# Covering a Tryptophan-Lined Patch with a Small Strand-and-Helix Binder

## The target surface

The patch covered by the binder has a greasy middle and a charged rim. The middle is built from strand residues and tryptophans, and the rim is mostly arginine and lysine, carried on two helices and the strand ends. The target is a DUF5678 domain-containing protein from a Chloroflexota bacterium, and the chain shown may be only one of its domains. Every structure and outcome below was computed by a prediction model, and none has been tested at the bench.

Target sequence: MQTIVVEPKVFEDLQREAQSQARNVNELVNETLANYLKARRHERIQDEIRAYIALHAKLKEKYLGEWVAIYEHQLVDHDPETINLYRRVRAKYGNAPVLIRQVEPEPDSIIWVRTPSTGKIVLIA

Starting binder sequence: GIDIEVIFNDGNFKLKFEDDDTDFVIEGLNLDEFVEIVIEILRELAEKKGKDIDFDDIEIELHASKDDDEEFEAEKQIKKLIKFIKKLIEKILQ

Backbone model:
């Protein structure tokens, strides 16, 4: 079991918020932290997608039709075959937020959309 | 849980793989490449979890981007293919 220290004022505010929602404060805190971490992971991938778009002109010159891996806003690997690239990226970067994508003539801007329940809105560029 | 989200349009697949500590996106897959990647993900999970793996806890959400009969039929066939792949890999682990 791991513990963290919460300032008394913050804990009191969390307790009031949980009561106003008719919820257990542990449930509220765990859900809030999980949502925050999920949002952070989403933003890291969106940053890599934006980096691919920014790099596209250079990637197109050298790697059109190949697969590229983008991590920390840089090209970190490439391969003509997605499965070979995937395996290397997984072996080297593990769980890191990596974008793998085929280099196409246009820099595409398809956005992943995730709704809170069951519905999903798909935006097609 | 383990969450694989897939969107496809006219044979182009976008896949997001997410588990407790992984966040990974692949864009631009055709069907054959998509199948290869799904198999590899399932193999990795089986290797990581060994006999503790529960394939029913692996959620693969697949959505067609278009609302027409051709895309609905493709969605249905791809869902059957994914279900078959999960059963096949589960049998290999027995």
């Amino acid at each position: 079991m791991q513990t963290i220290v919460v300032e008394p004022k913050v804990f009191e505010d969390l307790q009031r918020e949980a009561q106003s929602q008719a919820r257990n404060v542990n449930e509220l805190v765990n859900e809030t932290l999980a949502n925050y971490l999920k949002a952070r992971r989403h933003e890291r991938i969106q940053d890599e997608i934006r980096a691919y778009i920014a790099l596209h002109a250079k990637l197109k010159e050298k790697y059109l039709g190949e697969w590229v891996a983008i991590y920390e806003h840089q090209l970190v690997d490439h391969d003509p075959e997605t499965i070979n690239l995937y395996r290397r990226v997984r072996a080297k970067y593990g769980n890191a937020p990596v974008l793998i994508r085929q280099v196409e003539p246009e820099p595409d801007s398809i956005i992943w959309v995730r709704t809170p329940s069951t519905g999903k809105i798909v935006l097609i560029a | 849980g383990i969450d694989i989200e897939v969107i496809f349009n006219d044979g182009n697949f976008k896949l997001k793989f997410e588990d407790d500590d992984t966040d990974f996106v692949i864009e631009g897959l055709n069907l054959d490449e998509f199948v290869e990647i799904v198999i590899e993900i399932l193999r990795e999970l089986a290797e990581k979890k060994g006999k503790d793996i529960d394939f029913d806890d692996i959620e693969i959400e697949l959505h067609a981007s278009k609302d027409d009969d051709e895309e609905f039929e493709a969605e249905k066939q791809i869902k059957k293919l994914i279900k078959f792949i999960k059963k096949l890999i589960e049998k290999i682990l027995q």

On the target, one helix offers Lys38, Arg41, His42 and Ile45, and another offers Ile83, Tyr86, Arg87 and Arg90. Between them lie Val98 to Gln102 and Trp112, with Trp67 at one side. The binder, a 94-residue minibinder, lays its third strand along the target's Val98 to Gln102 strand, backbone to backbone. Its first two strands reach toward Trp112, and its first helix sits over Tyr86. This starting design was the first parent sequence.

## The central strand and the helix over Tyr86

The first mutant combined glutamate 5 to asparagine, valine 25 to alanine and isoleucine 37 to valine. In the binder, Glu5 paired with the target's Arg114, Val25 lay against Ile45, Leu99 and Trp112, and Ile37 covered Ile83 and Tyr86. The predicted interface of this mutant was likely better than that of the parent sequence, so all three edits were carried forward. Asn5 touched nothing steadily, Ala25 kept only its backbone bonds to Val98 and Ile100, and Val37 just grazed Thr82 and Ile83. The binder's Ile41 did gain contact with Tyr86, but the contacts as a whole do not explain the improvement.

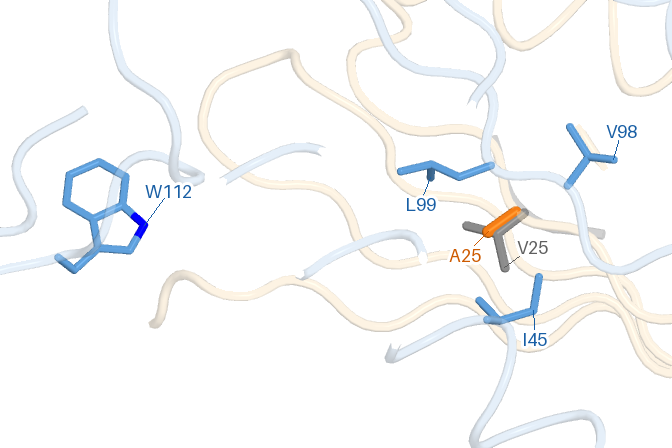
Valine 25 to alanine, with the old side chain in gray, the new one in orange and the target's Ile45, Val98, Leu99 and Trp112 in blue. The close-ups each come from a single predicted structure, whose polar contacts are dashed; the text goes by what most predictions agree on, which may be fewer bonds.

The next mutant carried aspartate 10 to phenylalanine, phenylalanine 24 to tyrosine and glutamate 40 to tryptophan. Asp10 sat in a loop without steady contact. Phe24 lay on the target's Tyr86 and Arg90, while Glu40 rested on Ile83, Tyr86 and Arg87 and formed a salt bridge with Arg87. With these edits present, predicted binding appeared strongly diminished, and the parent sequence stayed as it was. The model could not place the complex reliably, so there are no new contacts to interpret. Losing the negative charge opposite Arg87 may have contributed, but the edits cannot be separated.

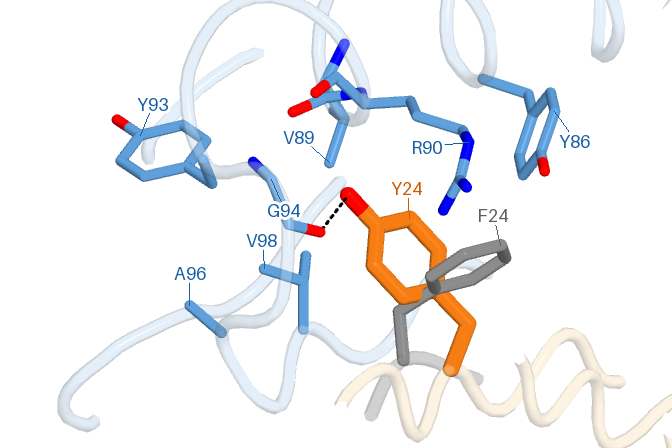
Phenylalanine 24 to tyrosine, beside the target's Tyr86, Arg90, Gly94 and Val98.

Phenylalanine 24 to tyrosine came up again, now with serine 65 to aspartate and aspartate 68 to glutamate. Phe24 still covered Tyr86 and Arg90, and the two loop residues had no steady contact with the target. The mutant was predicted to behave as a compromised binder and was set aside. Tyr24 leaned on Val89, Arg90, Val98 and Ile100, and its side chain hydrogen-bonded to the backbone of Gly94. However, both Tyr24 and the binder's Ile41 lost Tyr86. The loop edits still touched nothing, so the added hydroxyl may have cost the fit around Tyr86, though this mutant does not isolate it.

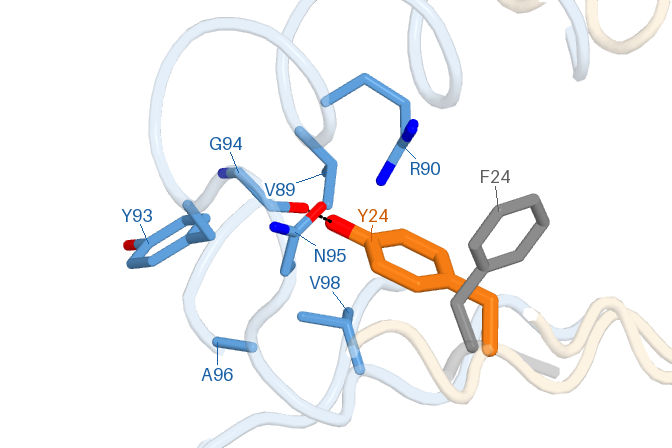
Phenylalanine 24 to tyrosine in its second setting, near the target's Val89, Arg90, Gly94, Val98 and neighbors.

## The second strand and its loop

Leucine 15 to isoleucine was tested alone. Leu15 sits in the binder's second strand, between two residues that face the target, but made no steady contact itself. The interface predicted for this mutant was likely far worse than that of the parent sequence, which remained unchanged. Ile15 brushed Trp112 and little else, so the contacts do not account for so large a drop. Leu15 may instead support the binder's own fold, where isoleucine's different shape could matter.

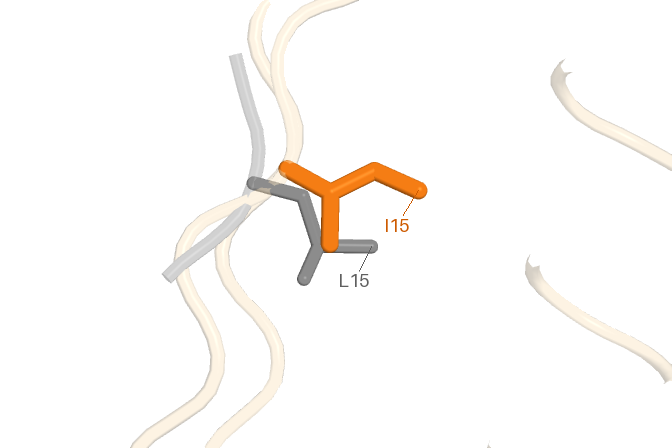
Leucine 15 to isoleucine, with no target residue close enough to be drawn.

Aspartate 10 to glutamate was also a single edit, in the loop before the second strand, where Asp10 had no steady partner on the target. In its presence, predicted binding appeared enhanced, and Glu10 joined the parent sequence. Glu10 still held no lasting contact. The visible change was nearby, where the binder's Lys16 now lay against the target's Ile45. The edit kept the negative charge and added a little length, but how that helped is not clear from the contacts.

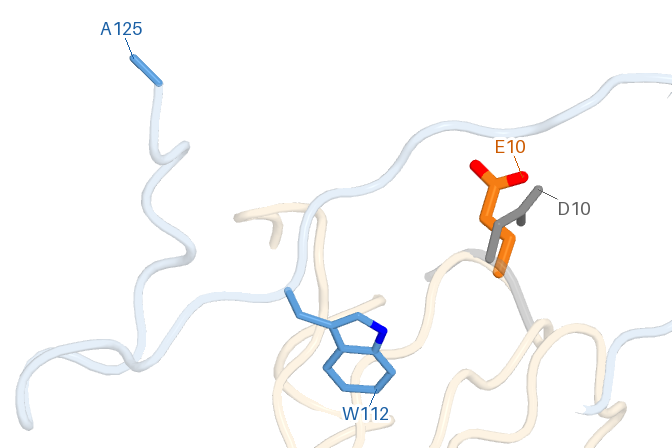
Aspartate 10 to glutamate, with the target's Trp112 and Ala125.

## Glutamates facing arginines, and the Trp112 pocket

The next mutant joined glutamate 27 to aspartate with glutamate 44 to arginine. Glu27, in the binder's third strand, touched Leu99 and Arg101, made a salt bridge with Arg101, hydrogen-bonded to Trp112, and paired through its backbone with Ile100 and Gln102. Glu44, on the helix, held Tyr86 by contact and hydrogen bond and formed a salt bridge with Arg90. The mutant was predicted to be a badly compromised binder, and neither edit was kept. No dependable arrangement emerged from the model. An arginine at 44 would put positive charge near Arg90, a likely source of repulsion, but the share owed to each edit is unknown.

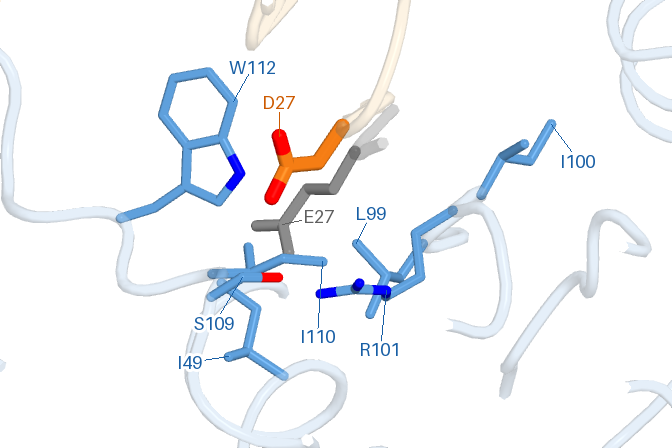
Glutamate 27 to aspartate, facing the target's Leu99, Ile100, Arg101 and Trp112, with nearby residues.

Lysine 16 to tyrosine and glutamate 27 to glutamine were then tried together. Lys16 hydrogen-bonded to the target's His42 and lay on Ile45 and Trp112, while Glu27 had the contacts just described. The predicted interface was likely better than that of the parent sequence, and both edits were carried forward. Tyr16 kept its bond to His42 and spread over His42, Ile45, Trp112 and Ile121. Gln27 kept its backbone pairing and its contacts with Leu99 and Arg101, exchanging the salt bridge for a hydrogen bond. The aromatic ring probably suits this greasy pocket, although the pair was not separated.

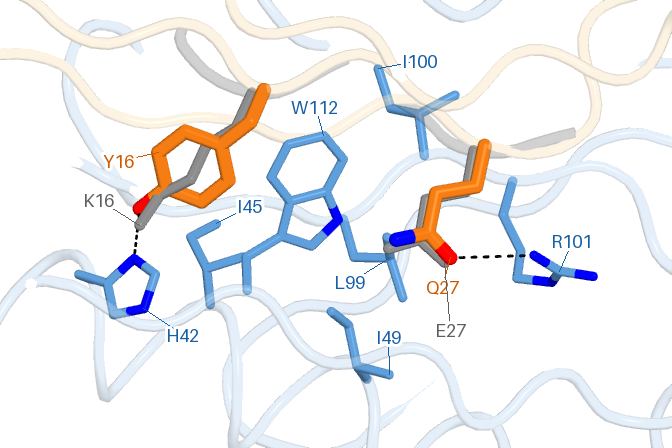
Glutamate 27 to glutamine and lysine 16 to tyrosine, among the target's His42, Ile45, Leu99, Arg101 and Trp112.

## The Trp67 side and the Arg87 rim

Leucine 29 to isoleucine changed the end of the binder's third strand, where Leu29 rested against the target's Trp67. With this edit, predicted binding appeared greatly diminished, and the parent sequence stood. The binder shifted on the target, and Ile29 met Gln102 instead of Trp67. Ala25, Val37 and His63 picked up contacts with Ile45, Thr82 and Trp112, but Ile7 lost Leu123, Asn12 lost Glu104 and Tyr16 lost Ile121. Since isoleucine is as greasy and as large as leucine, side-chain shape seems the likelier problem.

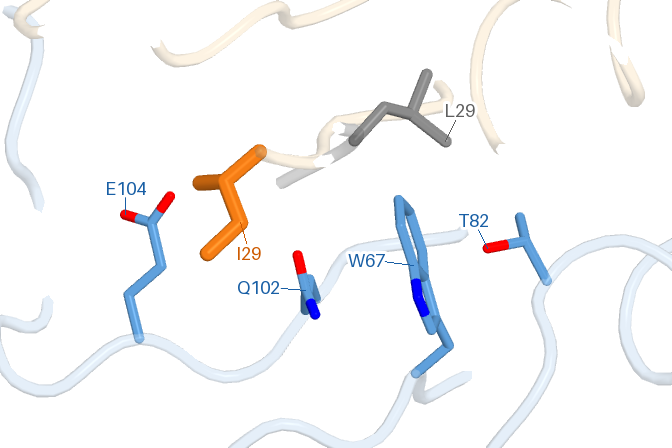
Leucine 29 to isoleucine, near the target's Trp67, Thr82, Gln102 and Glu104.

Isoleucine 7 to valine, glutamate 40 to lysine and glutamate 61 to methionine made up the next mutant. Ile7 lay on the target's Leu123, Glu40 held Ile83, Tyr86 and Arg87 with a salt bridge to the arginine, and Glu61 only skimmed Lys120. It was predicted to behave as a severely compromised binder, and all three edits were dropped. Val7 and Met61 had no steady contacts, and a hydrogen bond from the binder's Asp21 to Asn95 disappeared. Lys40 still met Tyr86 but now stood near Arg87, so repulsion between like charges is a reasonable suspect, though not an isolated one.

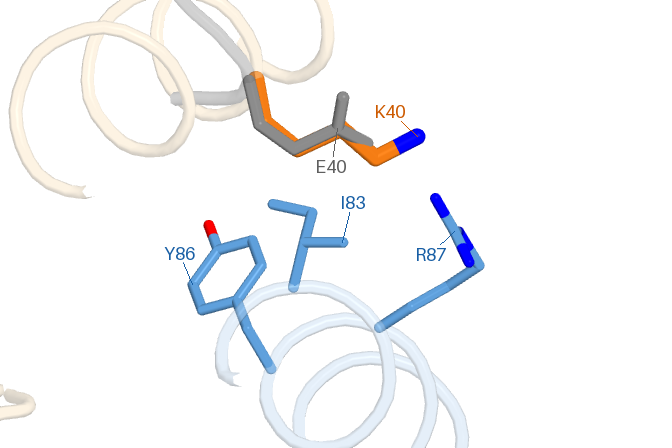
Glutamate 40 to lysine, beside the target's Ile83, Tyr86 and Arg87.

Leucine 29 to glutamine returned to the residue resting on Trp67. The predicted interface was likely far worse than that of the parent sequence, which was retained. The model gave no trustworthy placement, so the new contacts are unknown. A polar amide is probably a poor replacement for a greasy side chain against that tryptophan.

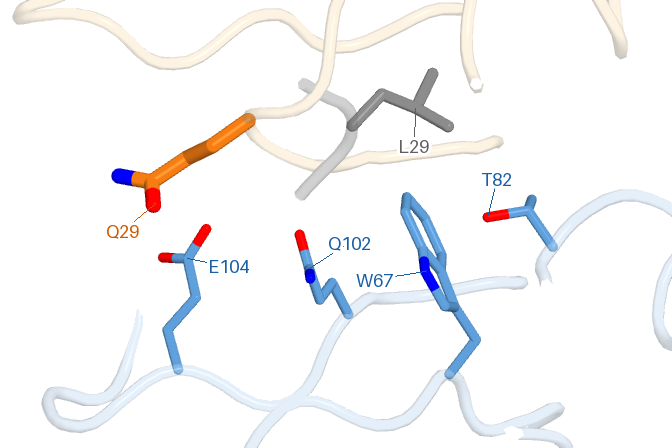
Leucine 29 to glutamine, near the target's Trp67, Thr82, Gln102 and Glu104.

## Asp108, Lys120 and the floor at Ile100

Lysine 14 to isoleucine altered the binder's second strand. Lys14 made a salt bridge with the target's Asp108 and lay along Ile110 and Trp112. In the presence of this edit, predicted binding appeared severely weakened, and the lysine was kept. The binder moved, and Ile14 made only passing contact with Ile111. Glu18, Gln27 and Glu33 found Arg41, Ile49 and Trp67, while Ile7, Asn12 and Tyr16 lost Leu123, Glu104 and Ile121. Isoleucine has no charge to offer Asp108, which may be the main cost.

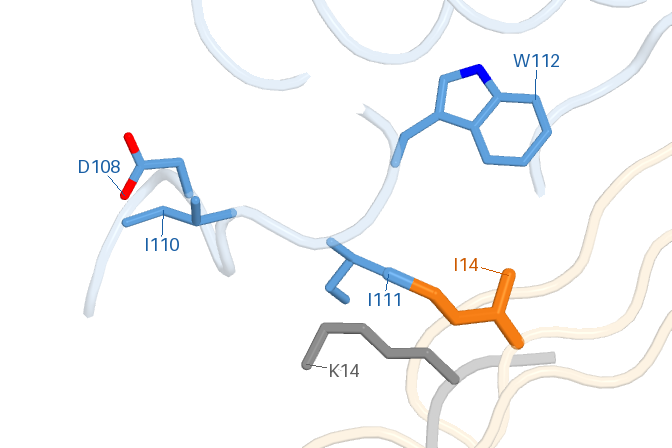
Lysine 14 to isoleucine, with the target's Asp108, Ile110, Ile111 and Trp112.

Aspartate 19 to valine was paired with glutamate 61 to leucine. Asp19 hydrogen-bonded through its backbone to the target's Arg41, and Glu61 lightly touched Lys120. The mutant was predicted to be a much poorer binder than the parent sequence, and it was not kept. Leu61 settled against Lys120, but Val19 held nothing, and the binder shifted. Ile7, Asn12 and Lys14 lost Leu123, Glu104 and Asp108. The contacts do not show which edit was responsible.

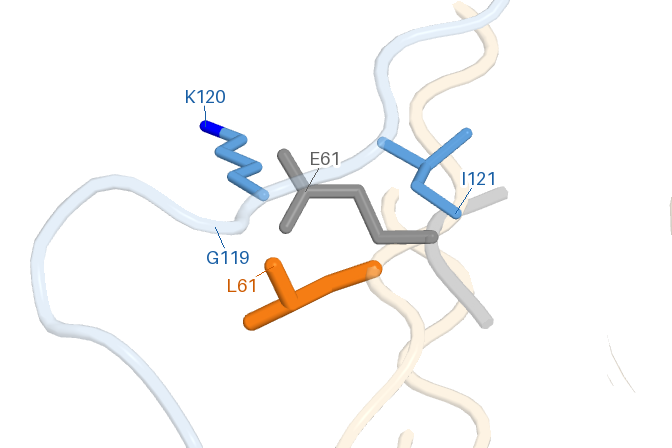
Glutamate 61 to leucine, with the old binder laid onto the new pose beside the target's Gly119, Lys120 and Ile121.

Isoleucine 26 to threonine was a single edit in the middle of the binder's third strand, where Ile26 covered the target's Tyr86 and Ile100. The predicted interface was likely far worse than the parent sequence's, and the isoleucine stayed. No reliable complex was produced. Threonine is smaller and more polar, so it probably fills this greasy spot less well.

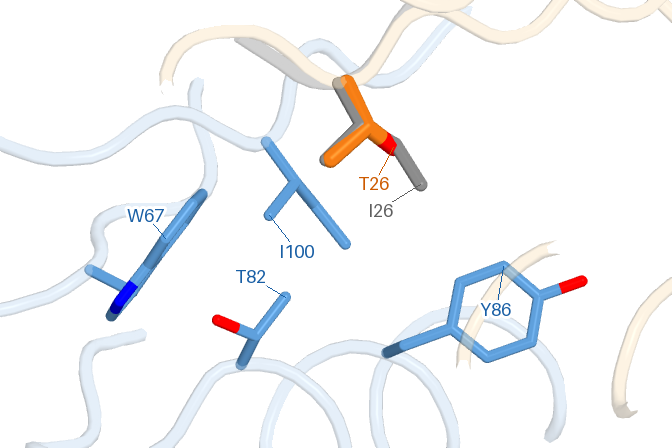
Isoleucine 26 to threonine, near the target's Trp67, Thr82, Tyr86 and Ile100.

## The Arg41 and Arg114 rim, and the strand's far end

Glutamate 18 to lysine reversed a charge on the binder's second strand. Glu18 formed a salt bridge with the target's Arg114 and touched Ile121. With this edit, predicted binding appeared essentially unaffected, and the parent sequence kept its glutamate. Lys18 only brushed Lys38, Tyr16 lost Ile45, Trp112 and Ile121, and Gln27 gained Ile49. The salt bridge may therefore contribute little, though the contacts do not show what offset the losses.

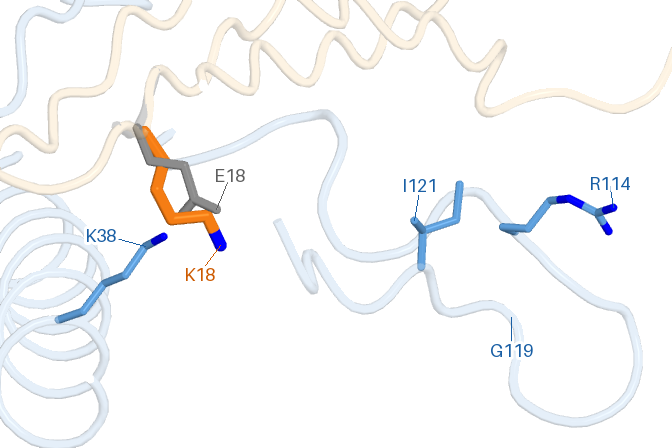
Glutamate 18 to lysine, among the target's Lys38, Arg114, Gly119 and Ile121.

Aspartate 23 to leucine came with isoleucine 26 to phenylalanine. Asp23 lay on the target's Arg41 and formed a salt bridge with it, and Ile26 covered Tyr86 and Ile100. This mutant was predicted to be a compromised binder, and neither edit was adopted. Leu23 covered Arg41, His42 and Ile45 and paired through its backbone with Val98, while Phe26 added Thr82 to its old contacts. The binder shifted, though. Asp3, Glu18 and Phe24 gained Lys38, His42 and Val89, but Ile7, Lys14 and Tyr16 lost Leu123, Asp108 and Ile45. The larger side chains may have forced that shift, with the two effects unseparated.

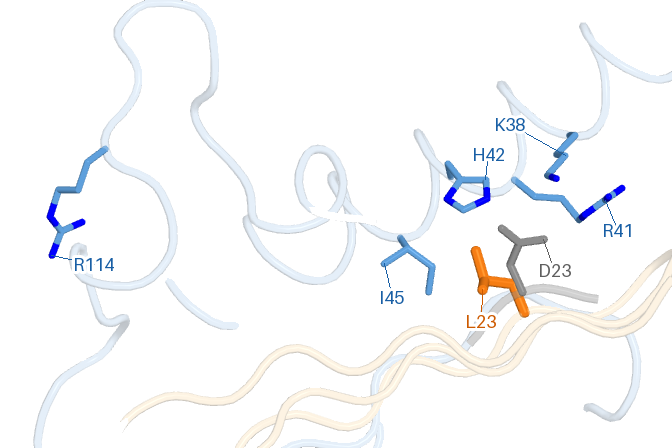
Aspartate 23 to leucine, near the target's Lys38, Arg41, His42, Ile45 and Arg114.

Glycine 28 to glutamate put a charged side chain where Gly28 had only lightly met the target's Trp67, Arg101, Gln102 and Glu104. The predicted interface was likely far worse than that of the parent sequence, and the glycine remained. Glu28 did form a salt bridge with Arg101, and Asp23 reached the backbone of His42. But Ile7, Asn12 and Lys14 lost Leu123, Glu104 and Ile110. Glu28 also lay close to Glu104, and that repulsion may have outweighed the new pairing.

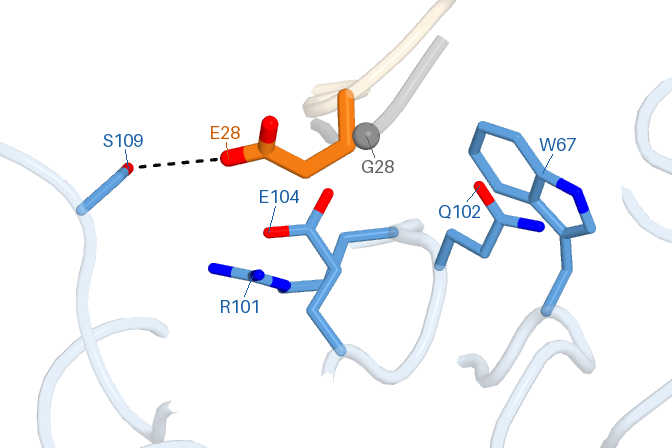
Glycine 28 to glutamate, with the target's Trp67, Arg101, Gln102, Glu104 and Ser109.

Glutamate 18 to aspartate was combined with glutamate 36 to tyrosine. Glu18 paired with Arg114 and touched Ile121, while Glu36, on the helix, lay against Ile83. In this mutant, predicted binding appeared diminished, and both glutamates were retained. Asp18 paired with Lys38 instead, Tyr36 hardly met Ile83, Glu33 gained Thr82, and Asp21 lost Asn95. The weaker hold on Ile83 may have mattered, but the edits were not tested apart.

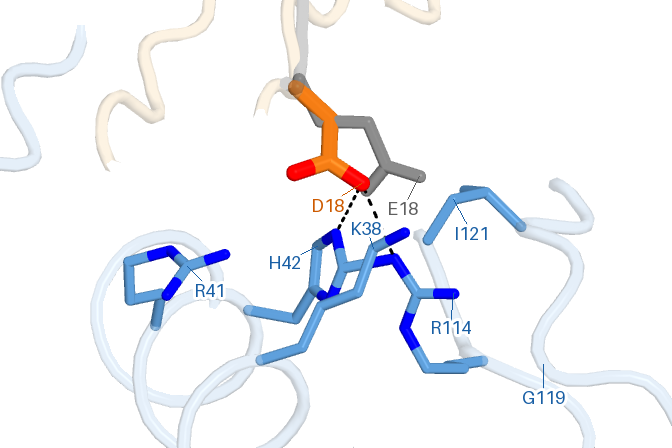
Glutamate 18 to aspartate, near the target's Lys38, Arg41, His42, Arg114 and Ile121.

Aspartate 23 to alanine revisited the residue paired with Arg41, this time alone. The mutant was predicted to behave as an improved binder, and Ala23 entered the parent sequence. Ala23 still rested against Arg41, but the salt bridge was gone, as were the hydrogen bonds from Asp19 to Arg41 and from Asp21 to Asn95. The contacts therefore do not explain the gain. They suggest only that the charge at 23 was not needed.

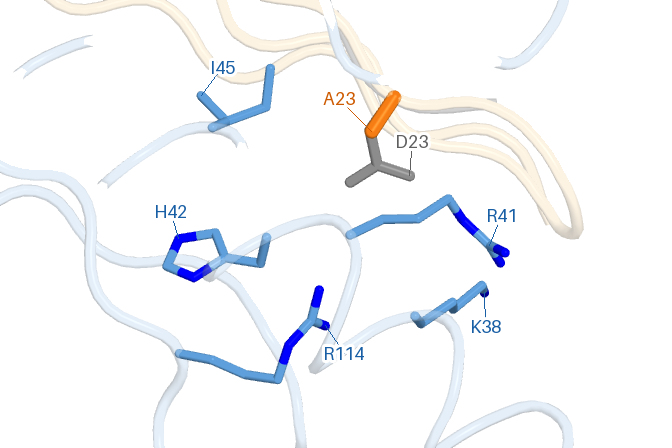
Aspartate 23 to alanine, near the target's Lys38, Arg41, His42, Ile45 and Arg114.

Leucine 29 to methionine tested another greasy side chain against Trp67. The predicted interface was likely worse than that of the parent sequence, and leucine was kept. Met29 still lay on Trp67, but Lys14 lost Trp112, Glu18 lost Arg114 and Gln27 lost its contact with Arg101. Touching Trp67 is evidently not enough, and methionine's longer, more flexible chain may fit less well.

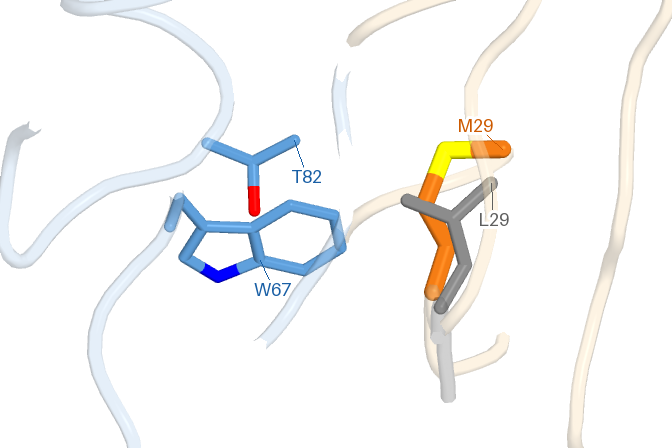
Leucine 29 to methionine, beside the target's Trp67 and Thr82.

## The assembled interface

The overall best design is the parent sequence as it stood after aspartate 23 to alanine. It carries Asn5, Glu10, Tyr16, Ala23, Ala25, Gln27 and Val37, and it is predicted to be far better than the starting design, with a confidently modeled interface.

Final binder sequence: GIDINVIFNEGNFKLYFEDDDTAFAIQGLNLDEFVEVVIEILRELAEKKGKDIDFDDIEIELHASKDDDEEFEAEKQIKKLIKFIKKLIEKILQ

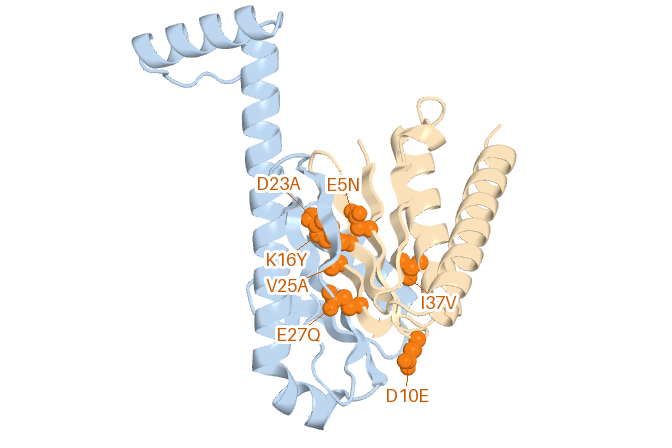
The whole final complex, with the target in pale blue, the binder in pale orange and the side chains that differ from the start as orange spheres.

## What this target wants from a binder

The predictions favor a greasy, closely fitted third strand. Position 29 wants leucine facing Trp67, since isoleucine, glutamine and methionine all fared worse. Position 26 wants isoleucine over Tyr86 and Ile100. Threonine alone was costly, while phenylalanine was tried only alongside another edit. Position 28 is best left as glycine, away from Glu104. Small alanines are accepted at 23 and 25, although the case for 25 comes from a combined mutant. Phenylalanine 24 is worth keeping, with some doubt, because tyrosine was never tested alone.

On the second strand, lysine 14 serves Asp108, and tyrosine 16 appears to suit the pocket of His42, Ile45, Trp112 and Ile121. Leucine 15 should stay, even though it scarcely meets the target. Position 18 tolerates a change of charge.

On the helix, glutamates 40 and 44 match Arg87 and Arg90. Positive charge there is best avoided, though that advice rests on combined edits. More generally, the predictions warn against judging an edit by its added contacts alone. Some mutants gained contacts and fared worse, while others lost salt bridges and improved.